A helical minibinder against a GIY-YIG nuclease family protein

The surface covered by this binder belongs to a GIY-YIG nuclease family protein from Hyphomicrobiales. It consists of the largely nonpolar face of a helix, the strands beside it, and a rim of loops carrying several charged side chains. Nothing here is measured: the structures are predicted, and every statement about binding is inferred from them.

Target sequence: MEESGRLIRNYGLFWRKHEVDWKQRRHGRLIGLGVRKINGGRVDFSQQRGIYALYDDTFRLIYVGQAGGKDRRLYPRLRKHAHSVLSERWTRFSWFGICDVDWETAVDIRGLREVPDEIRTDRVNVLNHLEAILIMAGEPIKNLKGGIFGKDVTHFRQVPLNRQHQKPDEEDFSEEEE

Starting binder, 74 residues: GISIEVIELRWEIVIAFLLAIDRNPEFGESPEFKKYLKEVLKASVTKSAKELRKLKKEVKKKLKRMEEEFEKEQ

Structure prediction before any mutation:
Amino acid sequence: MEESGRLIRNYGLFWRKHEVDWKQRRHGRLIGLGVRKINGGRVDFSQQRGIYALYDDTFRLIYVGQAGGKDRRLYPRLRKHAHSVLSERWTRFSWFGICDVDWETAVDIRGLREVPDEIRTDRVNVLNHLEAILIMAGEPIKNLKGGIFGKDVTHFRQVPLNRQHQKPDEEDFSEEEE
Amino acid sequence: GISIEVIELRWEIVIAFLLAIDRNPEFGESPEFKKYLKEVLKASVTKSAKELRKLKKEVKKKLKRMEEEFEKEQ
Repeated sequence: MEESGRLIRNYGLFWRKHEVDWKQRRHGRLIGLGVRKINGGRVDFSQQRGIYALYDDTFRLIYVGQAGGKDRRLYPRLRKHAHSVLSERWTRFSWFGICDVDWETAVDIRGLREVPDEIRTDRVNVLNHLEAILIMAGEPIKNLKGGIFGKDVTHFRQVPLNRQHQKPDEEDFSEEEE
Repeated sequence: GISIEVIELRWEIVIAFLLAIDRNPEFGESPEFKKYLKEVLKASVTKSAKELRKLKKEVKKKLKRMEEEFEKEQ
């Protein structure tokens, strides 16, 4: 089958700023775990591309930006905000990514597939995903659990720093998404 | 397919709407805001990069005017 005709491939909601090591310049990691068993396994999203949103402790939107080209990927972008004038204002972040996970390589912490120069999807999918981002980023209290994208877009839960060496077990997964 | 440049331009438009919601949540809940948002997003998926740069500028200007008019009516 051809690749899925979808813009957003995966996302994370309200990941905690303090569960990331911001001291790394080149090897910083953003580790997530798929919420469904079929997407089990840890993934490093440091090189993700897409939209991200920063929130304070009351889930008030503080900043919204894009993570794009090679030197502006997700971790470097967020690291900049962790060392800027905004650093004391945000404690959580959400992100919505266009890079798929590389499930073919058998490793403990998986990487992402490179994004082609063009993404194959249709105008209806693009519109739906832009609207979903607006809802999930713009109405955080109403959308704490996610699910608006449907089951073809994977929600990744943040792996805390103290658990990044541990393999997931059965209780780390949730019920299947709808 | 859709180029990454075009996708990123559409994201800049989405960001403009999110910033308007952040500045004034009541305006963001207004029927006028929601109607304009839907119209712009629908139009954006058929536009070239050049047209999207023009649309982005128009959206930023119009949202500012709409927000100001909304505040006058309170």

The binder's first helix lays W11, V14, I15 and L18 across the target's strands and helix, while its E8 forms a salt bridge with target R49. From the third helix, L37, L41, V45 and T46 follow the target helix between R123 and L134. Near the binder's N terminus, I2 and I4 make main-chain hydrogen bonds with target I119 and D117. Each step mutates the working design, the best one so far, and is judged against it.

The first step is E12L, and the variant is predicted to bind the target worse. Position 12, in the first helix, only grazes target Q66 as either glutamate or leucine. Binder I2 gains a contact with target T121, but binder E8 loses its backbone hydrogen bond to Q66, which may be the more important change.

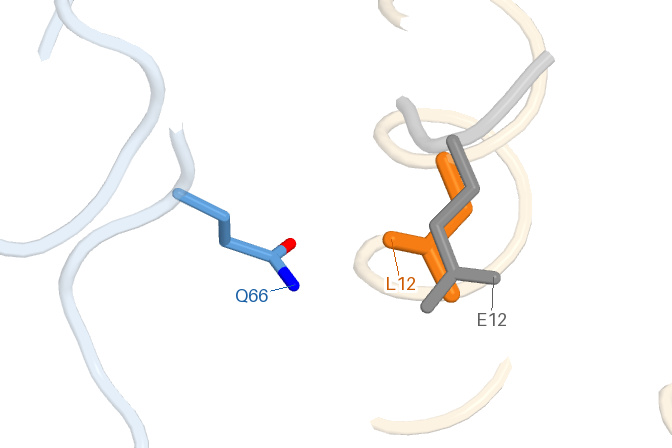
E12L beside target Q66, with the old side chain in gray, the new one in orange and target residues in blue. Throughout, dashed lines are the polar contacts of just the one model drawn; some don't hold up in repeat predictions, and the text doesn't count them.

L18W pushes predicted binding sharply downward. The leucine, in the first helix, fits among target V64, L134 and A137, where strand meets helix. With tryptophan the binder cannot be placed reliably, suggesting that the recess is too small for an indole ring.

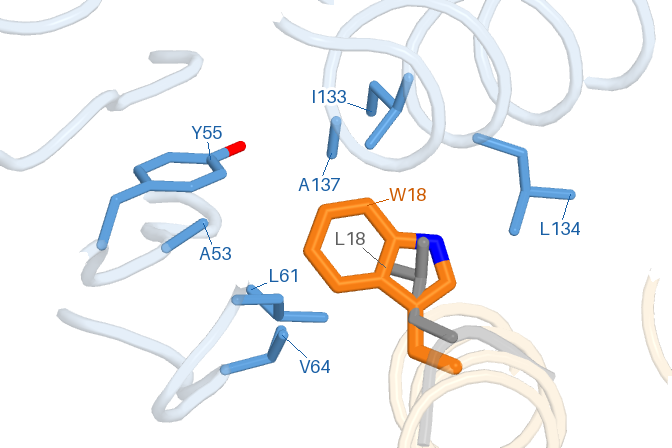
L18W among target L61, V64, I133, L134 and A137.

Introduced into the working design, K42M produces a computed loss in binding. The lysine, in the third helix, hardly reaches target L127. Methionine rests against it, as binder L41 now does, and binder I2 picks up target T121. These added contacts do not explain the loss.

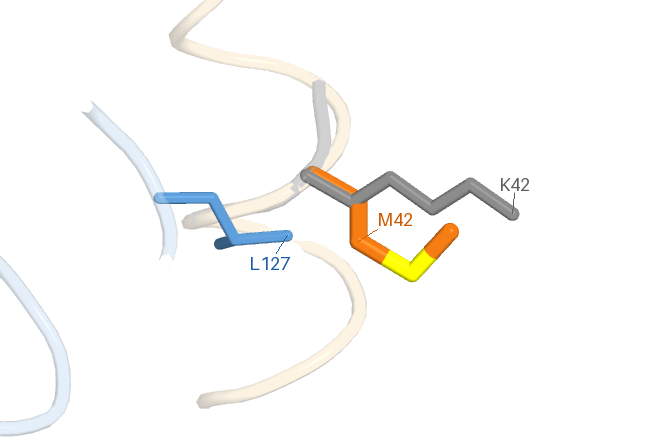
K42M next to target L127.

For this binder, pairing I15V with K42M is expected to hinder binding severely. I15 of the first helix lies over target strand residues V64 and G65, and the double mutant has no dependable bound structure. Since K42M alone does less harm, shortening I15 by one carbon probably adds to the damage, perhaps by leaving a gap over the strand.

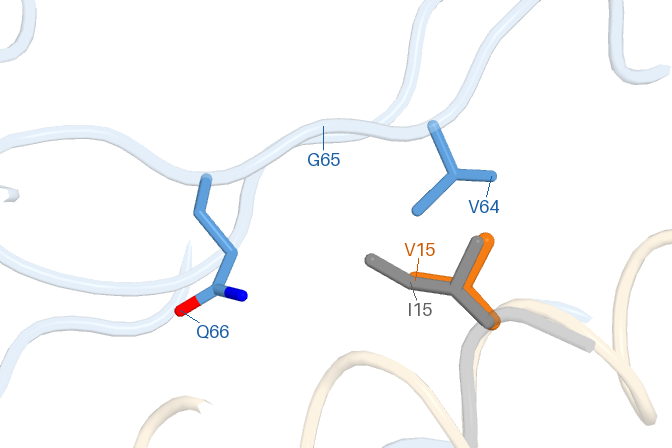
I15V against target V64, G65 and Q66.

The I21F variant binds the target worse, according to the prediction. Late in the first helix, isoleucine merely brushes target G138, and the larger phenylalanine does no more. Binder L41 gains a contact with target L127. The ring finds no new partner, but the reason for the decline is unclear.

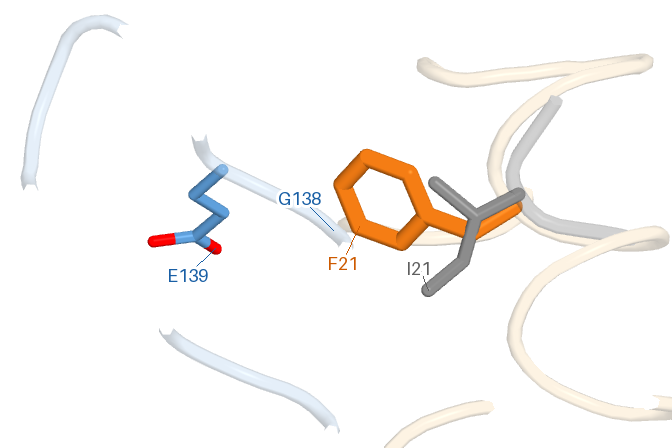
I21F near target G138 and E139.

S44W drives modelled binding far downward. The small serine in the third helix sits just within reach of target L130, and with tryptophan there is no trustworthy placement of the binder. A bulky group here plausibly holds the binder's helix away from the target's.

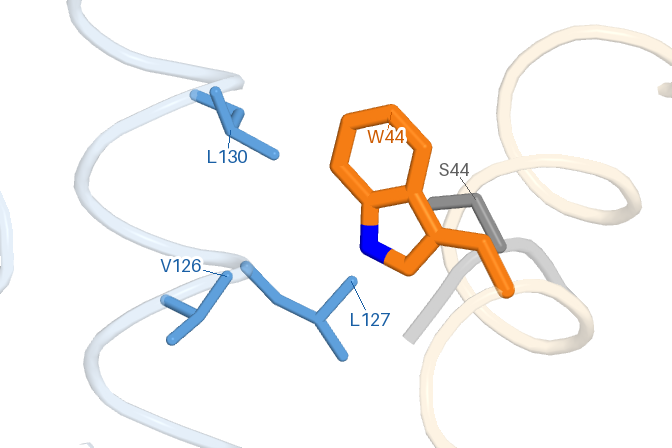
S44W facing target V126, L127 and L130.

Introduced into the working design, still the starting sequence, T46L produces a predicted gain in binding. Both side chains lean on target R123 from the third helix, so the partner is unchanged. Leucine may simply cover the hydrocarbon stem of the arginine better than the short, polar threonine does. T46L is carried forward.

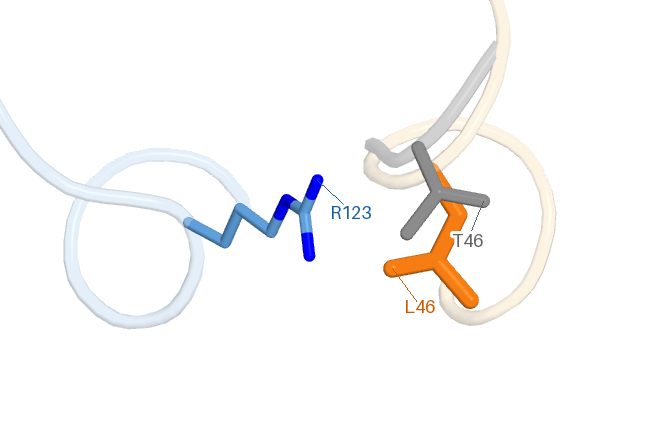
T46L alongside target R123.

The combination of E8L and F17V hinders predicted binding. Both lie in the first helix. Leucine at position 8 still touches target Q66 but gives up the backbone hydrogen bond to it and the salt bridge with target R49. Valine at 17 settles against target L134, which phenylalanine only skimmed, and binder I4 loses contact with target V115. The lost polar bonds are a possible cause, though the two mutations cannot be separated.

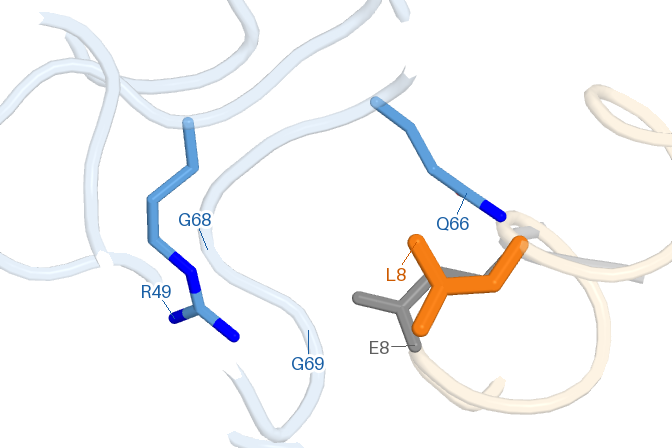
E8L with target R49, Q66, G68 and G69.

The W11F variant is predicted to bind the target far better. In the middle of the first helix, tryptophan contacts target G50, I51, Q66 and I98. Phenylalanine lets go of G50, keeps the others and adds target L7, I8 and L130, although binder V45 loses a backbone hydrogen bond to target R123. The smaller ring, with no polar NH, appears to seat better in this mostly nonpolar pocket, where it engages loop, strand and helix together. W11F joins T46L in the working design.

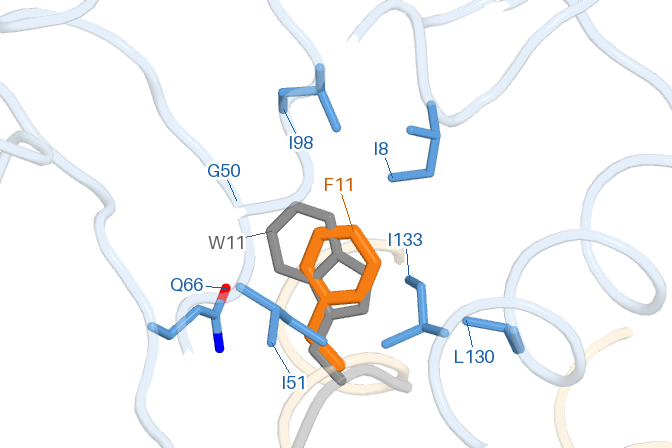
W11F surrounded by target I8, G50, I51, Q66, I98 and L130.

Together, L19K and D22A push computed binding upward. Their own contacts, toward the end of the first helix, stay the same: position 19 lies against target V64, while position 22 touches target L61 and makes a backbone hydrogen bond to target R60. Elsewhere, binder L18 now reaches L61, and binder V45 regains its bond to target R123. Removing a carboxylate from beside a leucine may help, and lysine can retain a nonpolar contact through its long stem, but neither mutation can be credited alone. Both are kept.

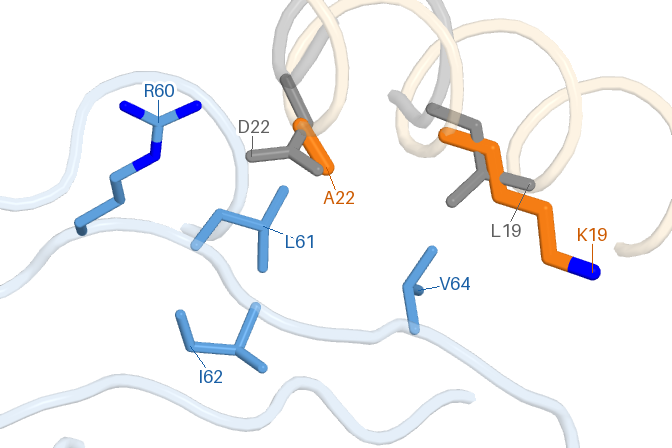
L19K and D22A near target R60, L61, I62 and V64.

Introduced into this working design, V14I with K42Y produces a large loss in predicted binding. V14 of the first helix nestles among target I51, L130 and L134, whereas isoleucine meets L130 and I133. Tyrosine at 42, like lysine, scarcely touches target L127. The whole binder shifts, and its I2, I4 and E8 lose their backbone hydrogen bonds to target I119, D117 and Q66. An extra carbon in a tight site could lever the helix out of place, although the tyrosine may share the blame.

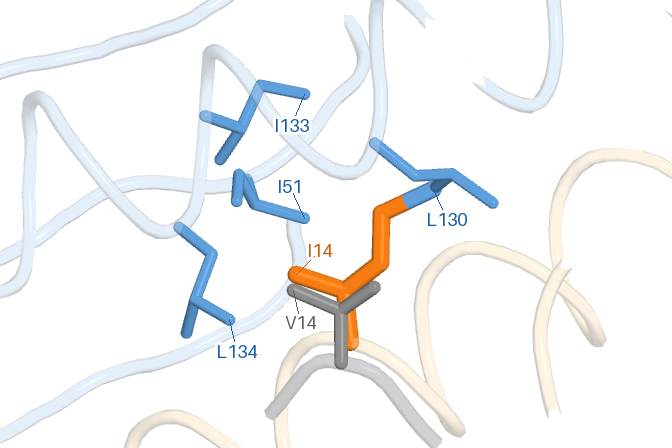
V14I among target I51, L130, I133 and L134.

For this binder, I2E is expected to hinder binding greatly. I2, in the N-terminal loop, pairs its main chain with that of target I119, and the mutant yields no convincing complex. Glutamate could in principle make the same bond, so the side chain seems to matter too, perhaps because a charge is poorly accommodated near target I119 and V126.

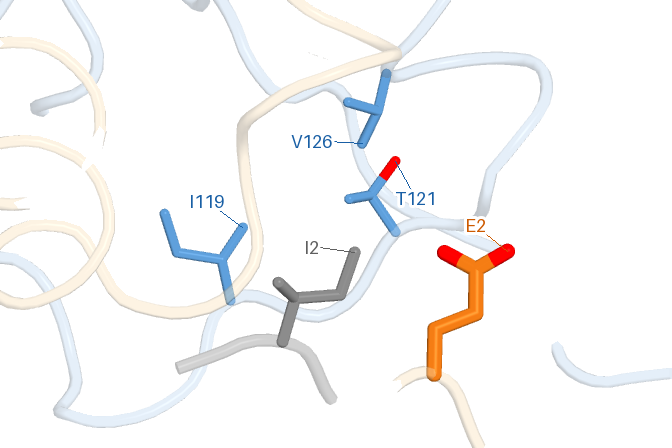
I2E, laid onto the earlier design's pose, with target I119, T121 and V126.

The L41R variant is modelled as binding far worse. L41 is central to the third helix's contact, lying against target L130, E131 and L134, and with arginine the binder's position becomes uncertain. Any attraction to E131 presumably fails to repay the burial of a long, charged side chain between leucines.

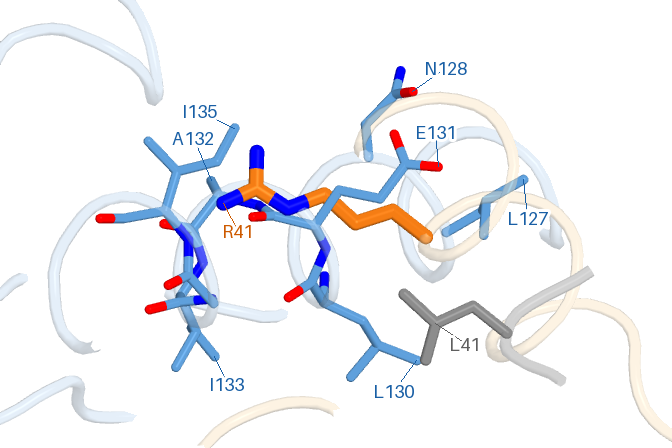
L41R, laid onto the earlier design's pose, with target L127, L130, E131 and L134.

E8T combined with V45E moves predicted binding essentially nowhere. Threonine at 8 loses the salt bridge with target R49 and the packing against target Q66, but keeps the backbone hydrogen bond to Q66. In the third helix, glutamate at 45 only skirts target R123 and L127, where valine bonded to R123 and lay against both and V126. Binder I4 and L41 gain contacts with target D117 and L127 respectively, while binder F11 loses target I8 and L41 loses target E131. Both positions seem tolerant, unless opposing effects cancel. The working design is unchanged.

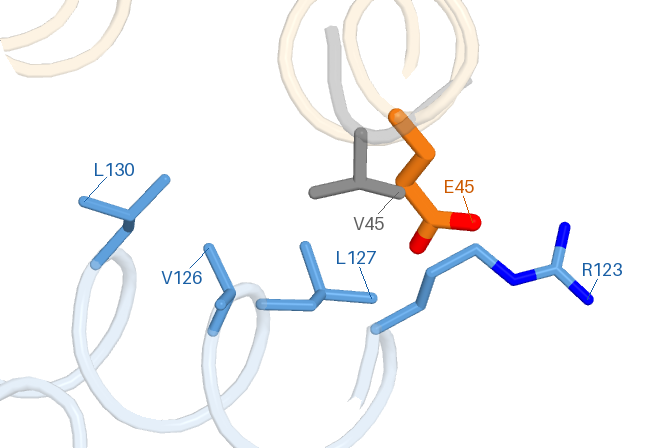
V45E beside target R123, V126, L127 and L130.

Introduced into the working design, R10K produces no net change in computed binding. Either side chain reaches from the first helix to target L130, probably through the hydrocarbon stem they have in common. Binder I4 and L41 again gain target D117 and L127, while binder V45 slips away from target V126 and L127. Arginine stays.

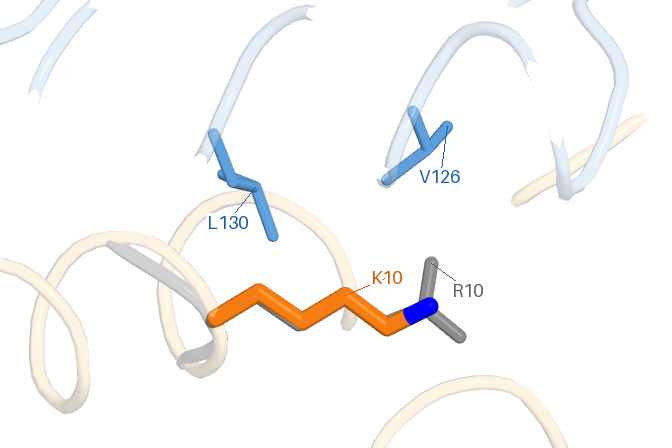
R10K next to target V126 and L130.

For this binder, E8Q is predicted to be binding-neutral. Glutamine preserves both the packing and the backbone hydrogen bond with target Q66, and trades the salt bridge with target R49 for a hydrogen bond to the main chain of target G68. The charge therefore looks dispensable when a polar residue takes its place. The mutation is not adopted.

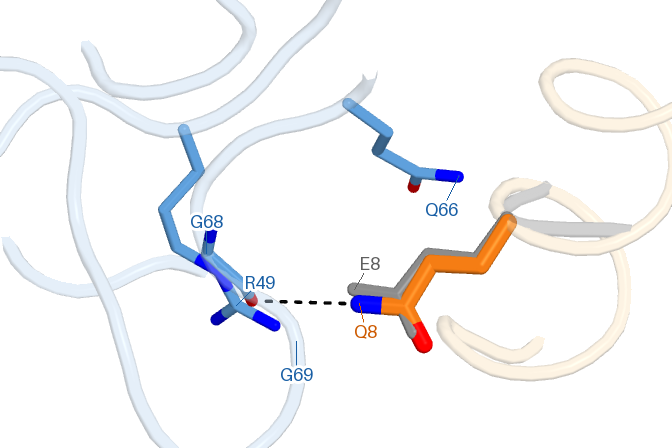
E8Q with target R49, Q66, G68 and G69.

The best design overall carries W11F, L19K, D22A and T46L. It is predicted to bind far better than the starting binder, and its interface is modelled with confidence.

Final sequence: GISIEVIELRFEIVIAFLKAIARNPEFGESPEFKKYLKEVLKASVLKSAKELRKLKKEVKKKLKRMEEEFEKEQ

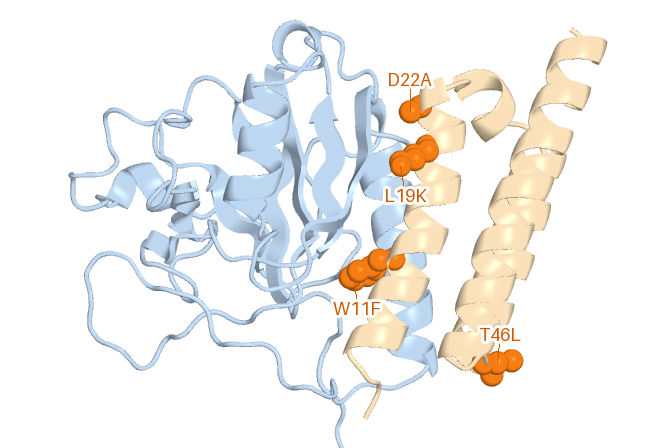
The whole final complex, with the target in pale blue, the binder in pale orange and the side chains changed by W11F, L19K, D22A and T46L as orange spheres.

What the predictions favor against this target is a closely fitted nonpolar core. Binder position 11 does much better with phenylalanine than with tryptophan in the pocket lined by target L7, I8, I51, Q66, I98 and L130. Around it, the favored designs keep V14, I15 and L18 in the first helix and L41 in the third, aliphatic side chains that cover target V64, L130 and L134. They also keep isoleucine at position 2 and the backbone hydrogen bonds to target I119, D117 and Q66.

At the rim, the predictions favor leucine at binder position 46, and lysine at 19 together with alanine at 22. They accept glutamate or glutamine at 8, arginine or lysine at 10, and threonine at 8 paired with glutamate at 45. They disfavor tryptophan at 18 or 44, glutamate at 2, arginine at 41 and, on the evidence of paired mutations, resizing the side chains at 14 or 15. Extra nonpolar bulk where the binder only grazes the target, as with leucine at 12, phenylalanine at 21 or methionine at 42, also lowers predicted binding and is best avoided.